Engineer: The target is an XRE family transcriptional regulator: MSEPEQLSLGAVIRDARKERGWSQTALGEKSGVSRPTIARVESDSDVTTATLAKIAEALGLTLELKGRG

The starting binder is a nanobody: QVQLVETGGGLVQPGGSLRLSCTASGFTVGDNPMHWVRQAPGKGLEWLSGIFGDEGLAFYADSVKGRFTISRDNAKNTLYLQMNSLQPDDTAVYFCAKGKNSPNSDEEVYWGQGTQVTVSS

Folding the sequences together gives this model.
Amino acid sequence: MSEPEQLSLGAVIRDARKERGWSQTALGEKSGVSRPTIARVESDSDVTTATLAKIAEALGLTLELKGRG
Amino acid sequence: QVQLVETGGGLVQPGGSLRLSCTASGFTVGDNPMHWVRQAPGKGLEWLSGIFGDEGLAFYADSVKGRFTISRDNAKNTLYLQMNSLQPDDTAVYFCAKGKNSPNSDEEVYWGQGTQVTVSS
Repeated sequence: MSEPEQLSLGAVIRDARKERGWSQTALGEKSGVSRPTIARVESDSDVTTATLAKIAEALGLTLELKGRG
Repeated sequence: QVQLVETGGGLVQPGGSLRLSCTASGFTVGDNPMHWVRQAPGKGLEWLSGIFGDEGLAFYADSVKGRFTISRDNAKNTLYLQMNSLQPDDTAVYFCAKGKNSPNSDEEVYWGQGTQVTVSS
């Protein structure tokens, strides 16, 4: 669960990982994404939607593309 | 000035549906990370869903996936949460929030006042 004062995409992902007790390396292994890429995602650096989908699946988060509006 | 106003809460029977609305002013909903978060009686804040970026990437917590749908309407500058198959455990105050683009930024999170959802038979 994200702290109210963060609420960035990266913070949501980091909090979900921490709730499971996983290191960044462990999330990388479970998602098929390198640890440096996990670190970039958690810092809100640009990554592909495909990368985000892999991370979300490992964390039990559902990702959906909604469009502009 | 940034403002967020939630509406659409109320009393509903288990299995029922509600649609929450969050109307924003002082910024454009489509240009900012937007979230729904709830607080059940006596509990901490629970993140439910967020929608990010121009492409509208939506994420959902496991507890609500398949039942809740986040969406936005840029013409009305409004964020929505469609809640289906509501159960008593969904009883809470529901907040919308304008999130940060980075955990390290000087940005602030802005919150609405919340809207009460009560699921009871």

How does it sit?

Analyst: Every structure and binding outcome here is predicted rather than measured. Numbering is sequential along each chain, not by an antibody scheme. The binder's CDR2 and adjoining Tyr60 pair backbones with target Thr62, Glu64 and Lys66, while binder Phe59 rests on a hydrophobic patch. CDR3 and several framework residues hold the target's N-terminal segment.

Engineer: Binder Ile51 and Gly56 both contact target Lys66. Does I51L+G56I leave affinity intact?

Analyst: Yes, predicted affinity holds, and the parent sequence, our running best, stays. Ile56 keeps the backbone hydrogen bond to target Lys66, which may explain the tolerance, though Leu51 only grazes that residue.

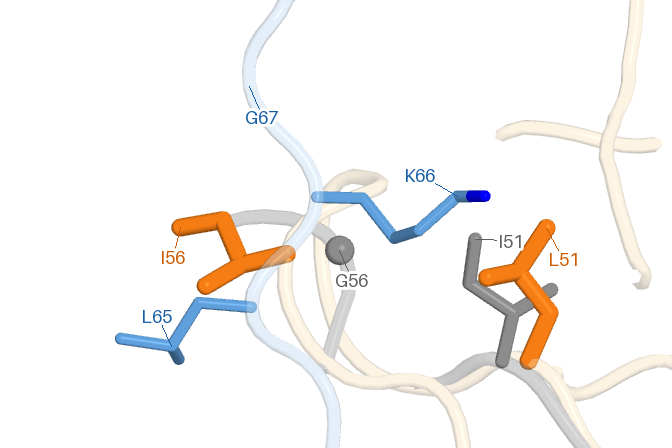
G56I and I51L near target Leu65, Lys66 and Gly67, with old side chains gray, new ones orange and target residues blue. The close-ups each come from a single predicted structure, whose polar contacts are dashed; only those that persist from model to model count as bonds in the text.

Engineer: Lys100 touches target Gln6, and Val109 spans target Glu5 to Leu7. Does K100S+V109T weaken or strengthen binding?

Analyst: It weakens predicted binding. Ser100 makes a backbone bond to target Leu7, but Thr109 touches only that leucine. Thinner packing along the segment may be the cost.

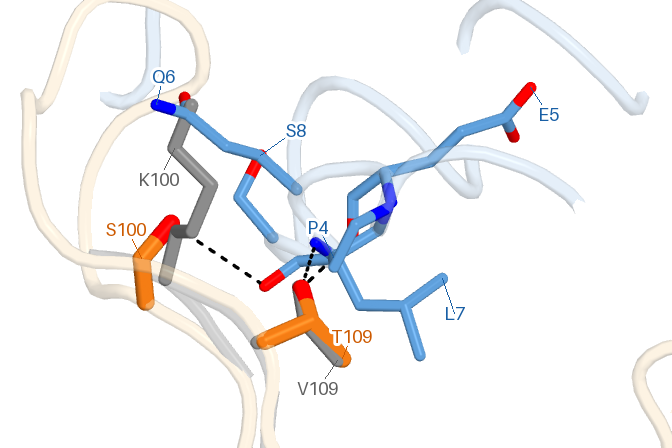
V109T and K100S beside target Pro4 through Ser8.

Engineer: His35 hydrogen-bonds to target Leu7, and Phe59 covers target Leu9, Ala56, Leu61 and Leu63. Does H35W+F59S improve binding, or is it a liability?

Analyst: It's a severe predicted liability, with no reliable pose. Serine probably leaves the patch uncovered, and tryptophan may crowd its site, but their effects can't be separated.

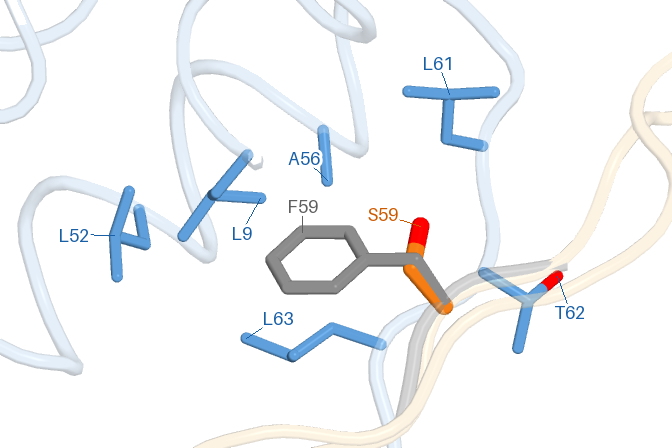
F59S laid onto the parent's pose, near target Leu9, Ala56, Leu61 and Leu63.

Engineer: What would you expect from D54E+F59H+P103N+V109K? Asp54 grazes the target's C-terminal tail, Phe59 covers the patch, Pro103 meets target Asp44, and Val109 lies on the N-terminal segment.

Analyst: Expect much weaker binding. No dependable complex emerges. Putting polar or charged groups at two hydrophobic contacts is a plausible cause.

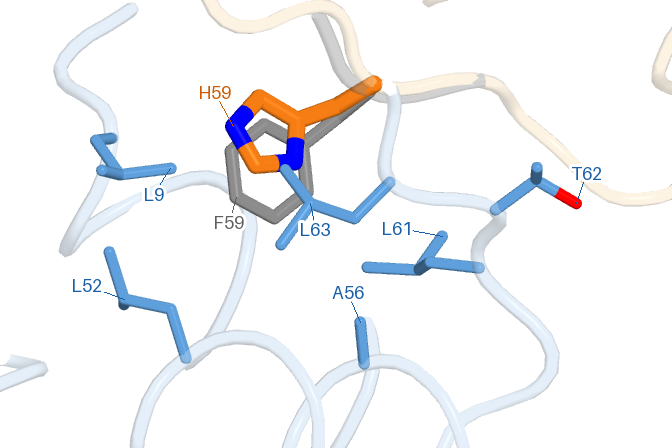
F59H laid onto the parent's pose, near target Leu9, Leu61 and Leu63.

Engineer: Does D54Q+G56H leave affinity intact, given Asp54's light tail contact and Gly56's bond to target Lys66?

Analyst: Yes, modelled affinity is about the same, so the parent sequence stays. His56 keeps the bond and leans on target Lys66, while Gln54 has no stable partner. Tail hydrogen bonds lost elsewhere may offset the added packing.

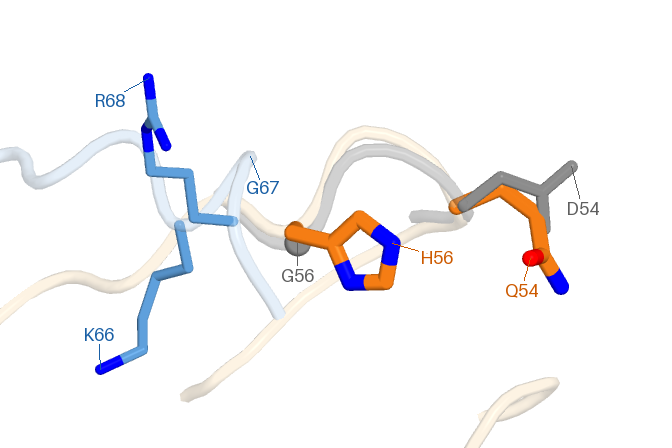
G56H and D54Q beside target Lys66, Gly67 and Arg68.

Engineer: Ile51 and Ala58 touch target Lys66, and Ala58 pairs backbones with target Glu64. Does I51W+A58D weaken or strengthen binding?

Analyst: It weakens it in the prediction. Trp51 loses contact, Asp58 brings a negative charge beside target Glu64, and binder Tyr60 loses its hydrogen bond to that glutamate. Repulsion probably contributes.

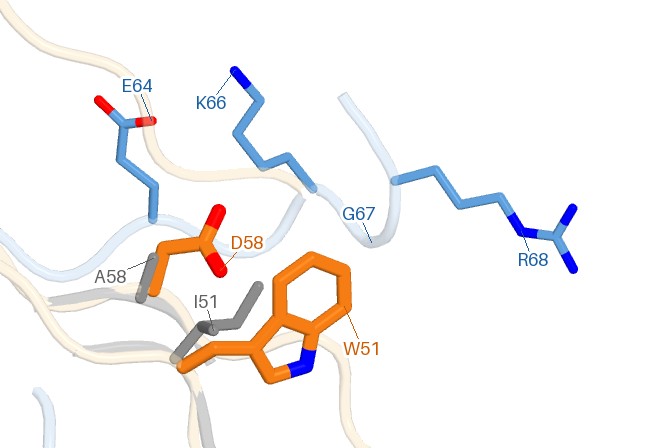
A58D and I51W near target Glu64 and Lys66.

Engineer: Ile51 rests on target Lys66, and Leu57 on target Leu63. Is I51L+L57I an improvement or a liability?

Analyst: Neither; it's computed to be neutral and isn't kept. Both residues retain their partners, as seems reasonable for swaps that preserve size and hydrophobicity.

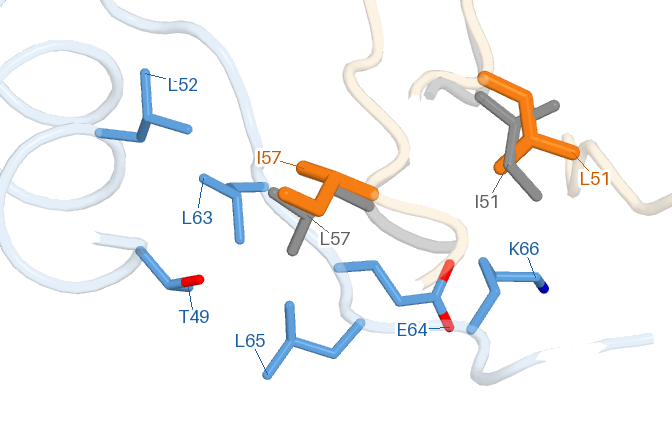
L57I and I51L near target Leu63 and Lys66.

Engineer: What would you expect from G56L+V109Y, where glycine bonds to target Lys66 and valine covers target Glu5 to Leu7?

Analyst: Expect far weaker binding. Leu56 keeps the bond and adds packing, while Tyr109 touches target Pro4 and Leu7 but leaves Glu5 and Gln6. Since position 56 tolerates bulk in other variants, tyrosine is the likelier cause.

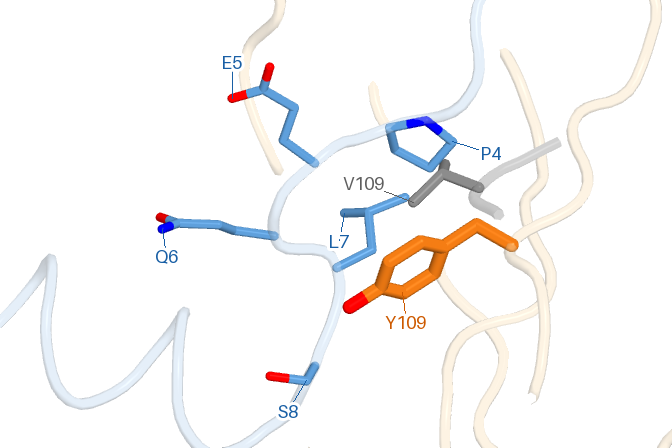
V109Y beside target Pro4 through Ser8.

Engineer: At those same contacts, does G56Y+V109N leave affinity intact?

Analyst: No, predicted affinity drops. Tyr56 lies along target Lys66 to Arg68, while Asn109 trades valine's packing for a hydrogen bond to target Pro4's backbone. That polar contact may be a poor substitute for a compact hydrophobic fit.

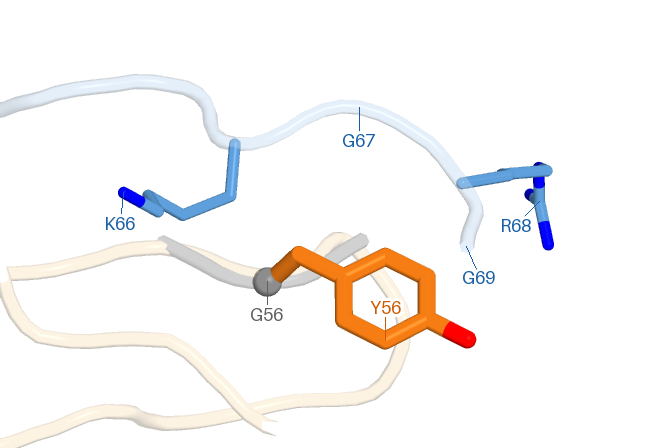
G56Y beside target Lys66 through Gly69.

Engineer: Ala58 pairs with target Glu64, and Phe59 sits on the hydrophobic patch. Does A58T+F59W weaken or strengthen binding?

Analyst: It greatly weakens predicted binding, leaving no trustworthy pose. Tryptophan may be too large for the patch, or branched threonine may disturb the pairing.

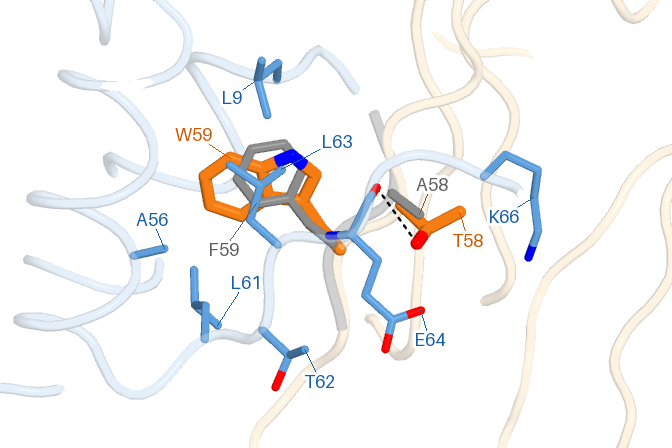
F59W and A58T near target Leu61, Leu63 and Glu64.

Engineer: Gly56 bonds to target Lys66, and Leu57 touches target Leu63. Does G56A+L57F help, or is it a liability?

Analyst: It improves predicted binding and becomes the parent sequence. Phe57 reaches target Leu9, Leu52, Leu63 and Leu65, and binder Ala56 makes backbone bonds to target Lys66 and Gly67. The ring plausibly fills the leucine cluster better, though alanine may contribute.

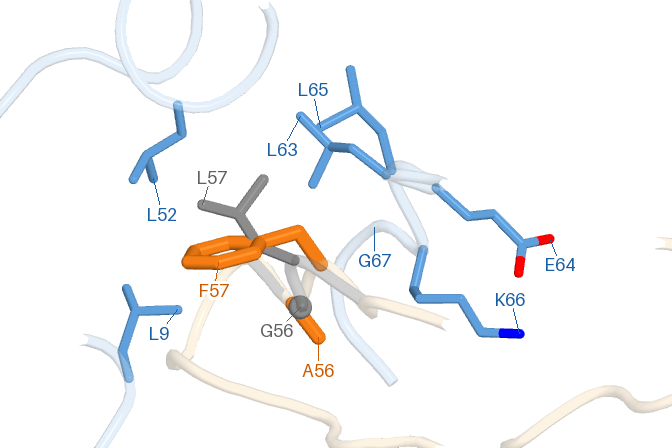
L57F and G56A near target Leu9, Leu52, Leu63, Leu65 and Lys66.

Engineer: Glu55 now touches target Arg68, and Pro103 target Ser43 and Asp44. What would you expect from E55D+P103A?

Analyst: Expect stronger binding, probably; both mutations carry forward. Asp55 stays against target Arg68, while Ala103 touches target Gln6 and bonds through its backbone to target Asp44. Unlike proline, alanine has a backbone NH to donate, which may help.

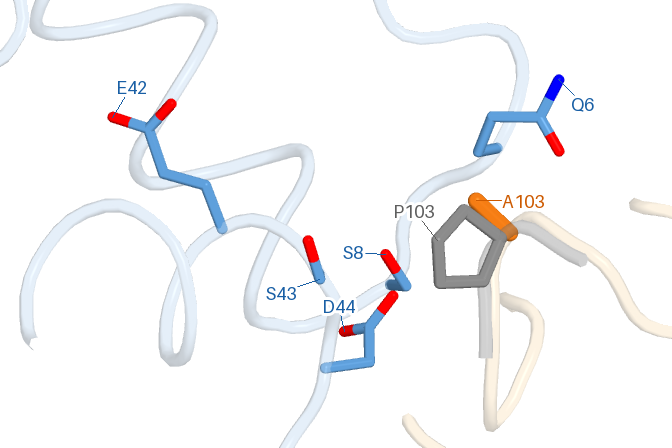
P103A near target Gln6, Ser43 and Asp44.

Engineer: Does P33V+F57Q+K100R+S102T leave affinity intact? Pro33 and Ser102 only brush the target, Phe57 fills the leucine cluster, and Lys100 bonds to target Gln6.

Analyst: No, predicted affinity falls sharply, and the binder has no convincing placement. Polar glutamine among leucines is my main suspect, though any of the mutations could contribute.

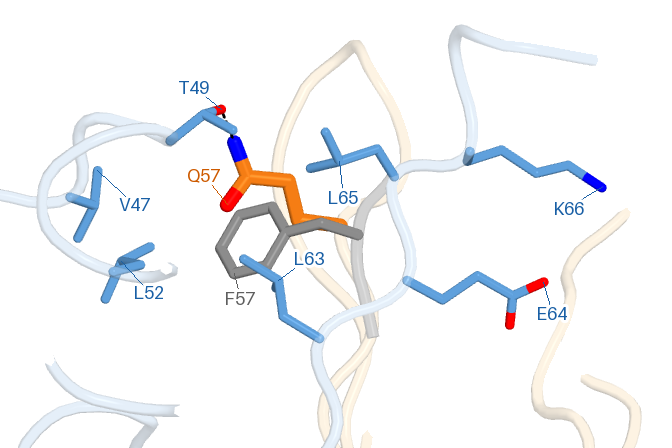
F57Q laid onto the parent's pose, near target Leu52, Leu63 and Leu65.

Engineer: Lys100 holds target Gln6, while Glu108 has no stable partner. Does K100R+E108G weaken or strengthen binding?

Analyst: It strengthens modelled binding, giving a new parent sequence. Arg100 lies against target Gln6 and pairs backbones with target Leu7. Gly108 stays uninvolved, but binder Val37 and Leu45 pick up target Met1. The N-terminal segment may settle better, despite some lost contacts elsewhere.

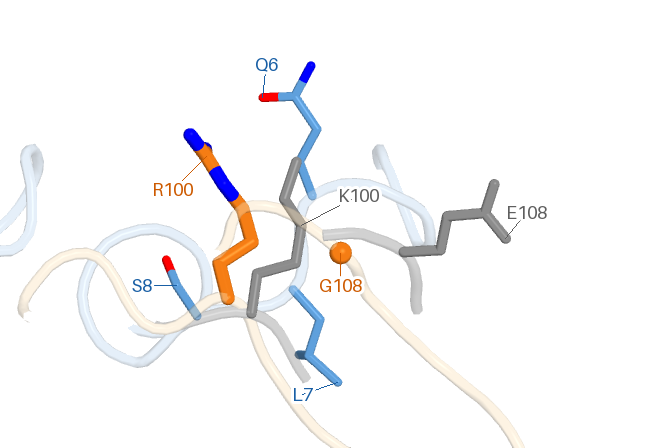
K100R and E108G near target Gln6, Leu7 and Ser8.

Engineer: Is D31K+D54G+F59M+N101Q an improvement or a liability? Only Phe59 has lasting contacts, with target Leu9, Leu52, Ala56, Leu61 and Leu63.

Analyst: It's a predicted improvement, and all four carry forward. Met59 keeps only target Ala56, Leu61 and Leu63, Gln101 grazes target Asp44, and Lys31 and Gly54 stay clear. The contacts don't explain the gain.

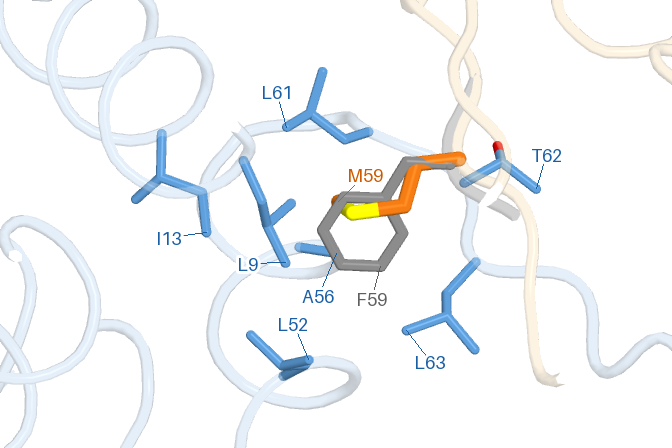
F59M near target Leu9, Leu52, Ala56, Leu61 and Leu63.

Engineer: Gly99 brushes target Leu7, and Ser102 target Asp44. What would you expect from G99N+S102G?

Analyst: Expect much weaker binding. Asn99 bonds to target Leu7's backbone, but Gly102 loses contact, binder Arg100 loses a hydrogen bond to target Gln6, and the hold on target Met1 loosens. The mutations may reshape CDR3.

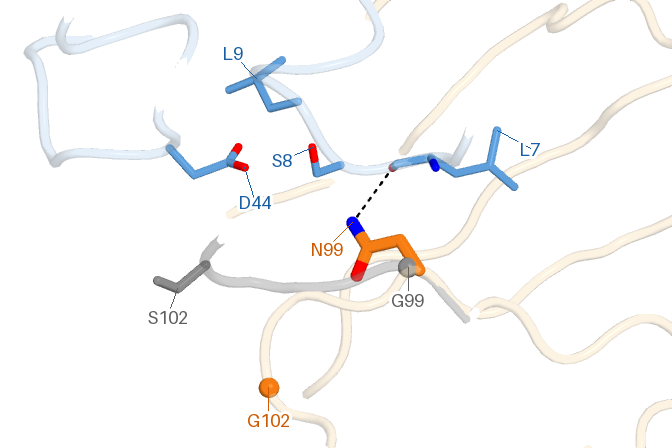
G99N and S102G near target Leu7 and Asp44.

Engineer: Does F52W+M59T+R100L+S102Y leave affinity intact? Phe52 touches target Leu9, Met59 covers the patch, Arg100 holds target Gln6 and Leu7, and Ser102 skims target Asp44.

Analyst: No, computed affinity drops steeply, with no credible pose. Threonine may underfill the patch and leucine can't make side-chain hydrogen bonds, but the larger aromatics could also interfere.

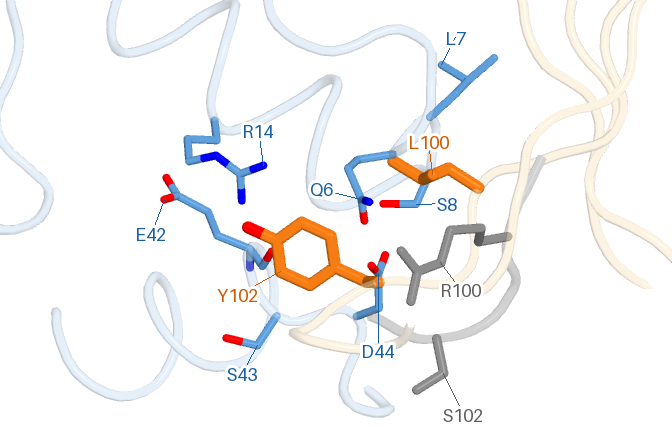
R100L and S102Y laid onto the parent's pose, near target Gln6, Leu7 and Asp44.

Engineer: His35 rests on target Leu7, and Phe57 on the leucine cluster and target Thr49. Does H35F+F57S weaken or strengthen binding?

Analyst: It weakens predicted binding greatly. Phe35 touches target Leu7 and Ser8, but Ser57 merely skims target Glu64 to Lys66, and other binder contacts with that lysine disappear. Losing the ring probably loosens the neighboring backbone pairing too.

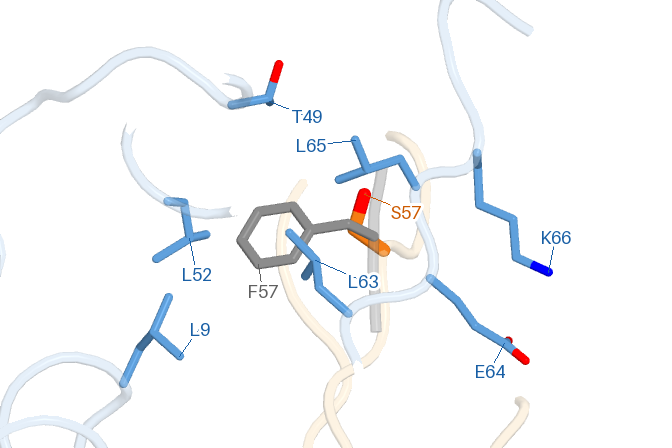
F57S near target Leu9, Leu52, Leu63, Leu65 and Lys66.

Engineer: At those same contacts, does H35D+F57G improve binding, or is it a liability?

Analyst: It's a major predicted liability, without a reliable complex to inspect. Glycine likely leaves the cluster empty, while aspartate would put charge beside target Leu7.

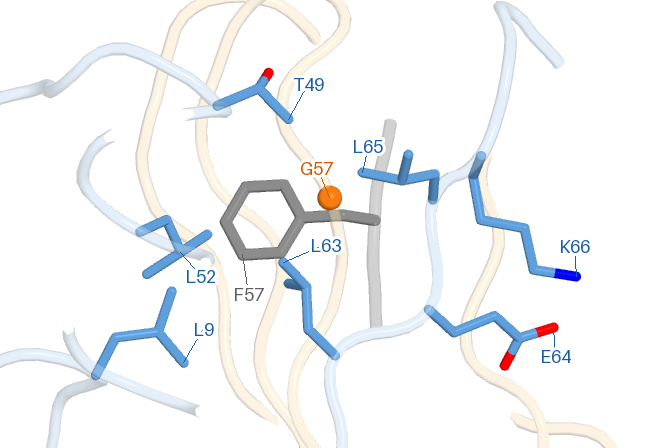
F57G laid onto the parent's pose, near target Leu9, Leu52, Leu63 and Leu65.

Engineer: Which design is best overall?

Analyst: The one carrying D31K+D54G+E55D+G56A+L57F+F59M+K100R+N101Q+P103A+E108G. It is predicted to bind far better than the start, with a confidently modelled interface: QVQLVETGGGLVQPGGSLRLSCTASGFTVGKNPMHWVRQAPGKGLEWLSGIFGGDAFAMYADSVKGRFTISRDNAKNTLYLQMNSLQPDDTAVYFCAKGRQSANSDEGVYWGQGTQVTVSS

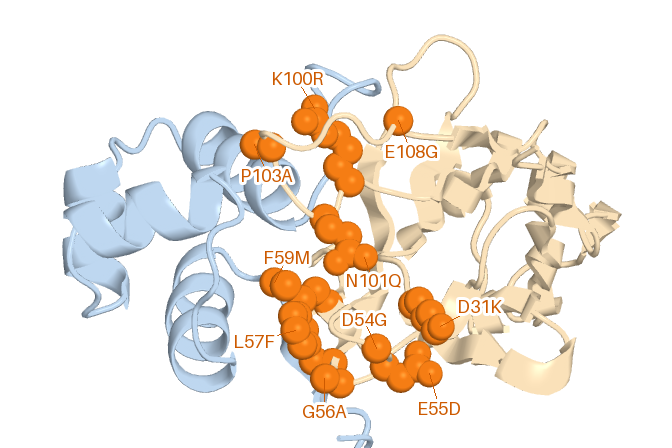
The final complex, with the target pale blue, the binder pale orange and side chains that differ from the start as orange spheres.

Engineer: What does this target want from a binder?

Analyst: The predictions favor backbone pairing from binder positions 56, 58 and 60 to target Lys66, Glu64 and Thr62, with hydrophobic side chains in between: phenylalanine at 57 for the leucine cluster, and methionine or phenylalanine at 59 for the adjoining patch. Along the target's N-terminal segment, they favor binder His35, Arg100 and compact Val109, supported by framework Leu45, Trp47 and Trp111. Alanine suits binder position 103, and position 56 appears tolerant of size.

They disfavor small or polar residues at 57 and 59, tryptophan at 59, an acid at 58 beside target Glu64, polar or bulky replacements at 109, and changing binder Gly99 and Ser102 to asparagine and glycine. Because the mutations come in groups, each single-position preference remains an inference.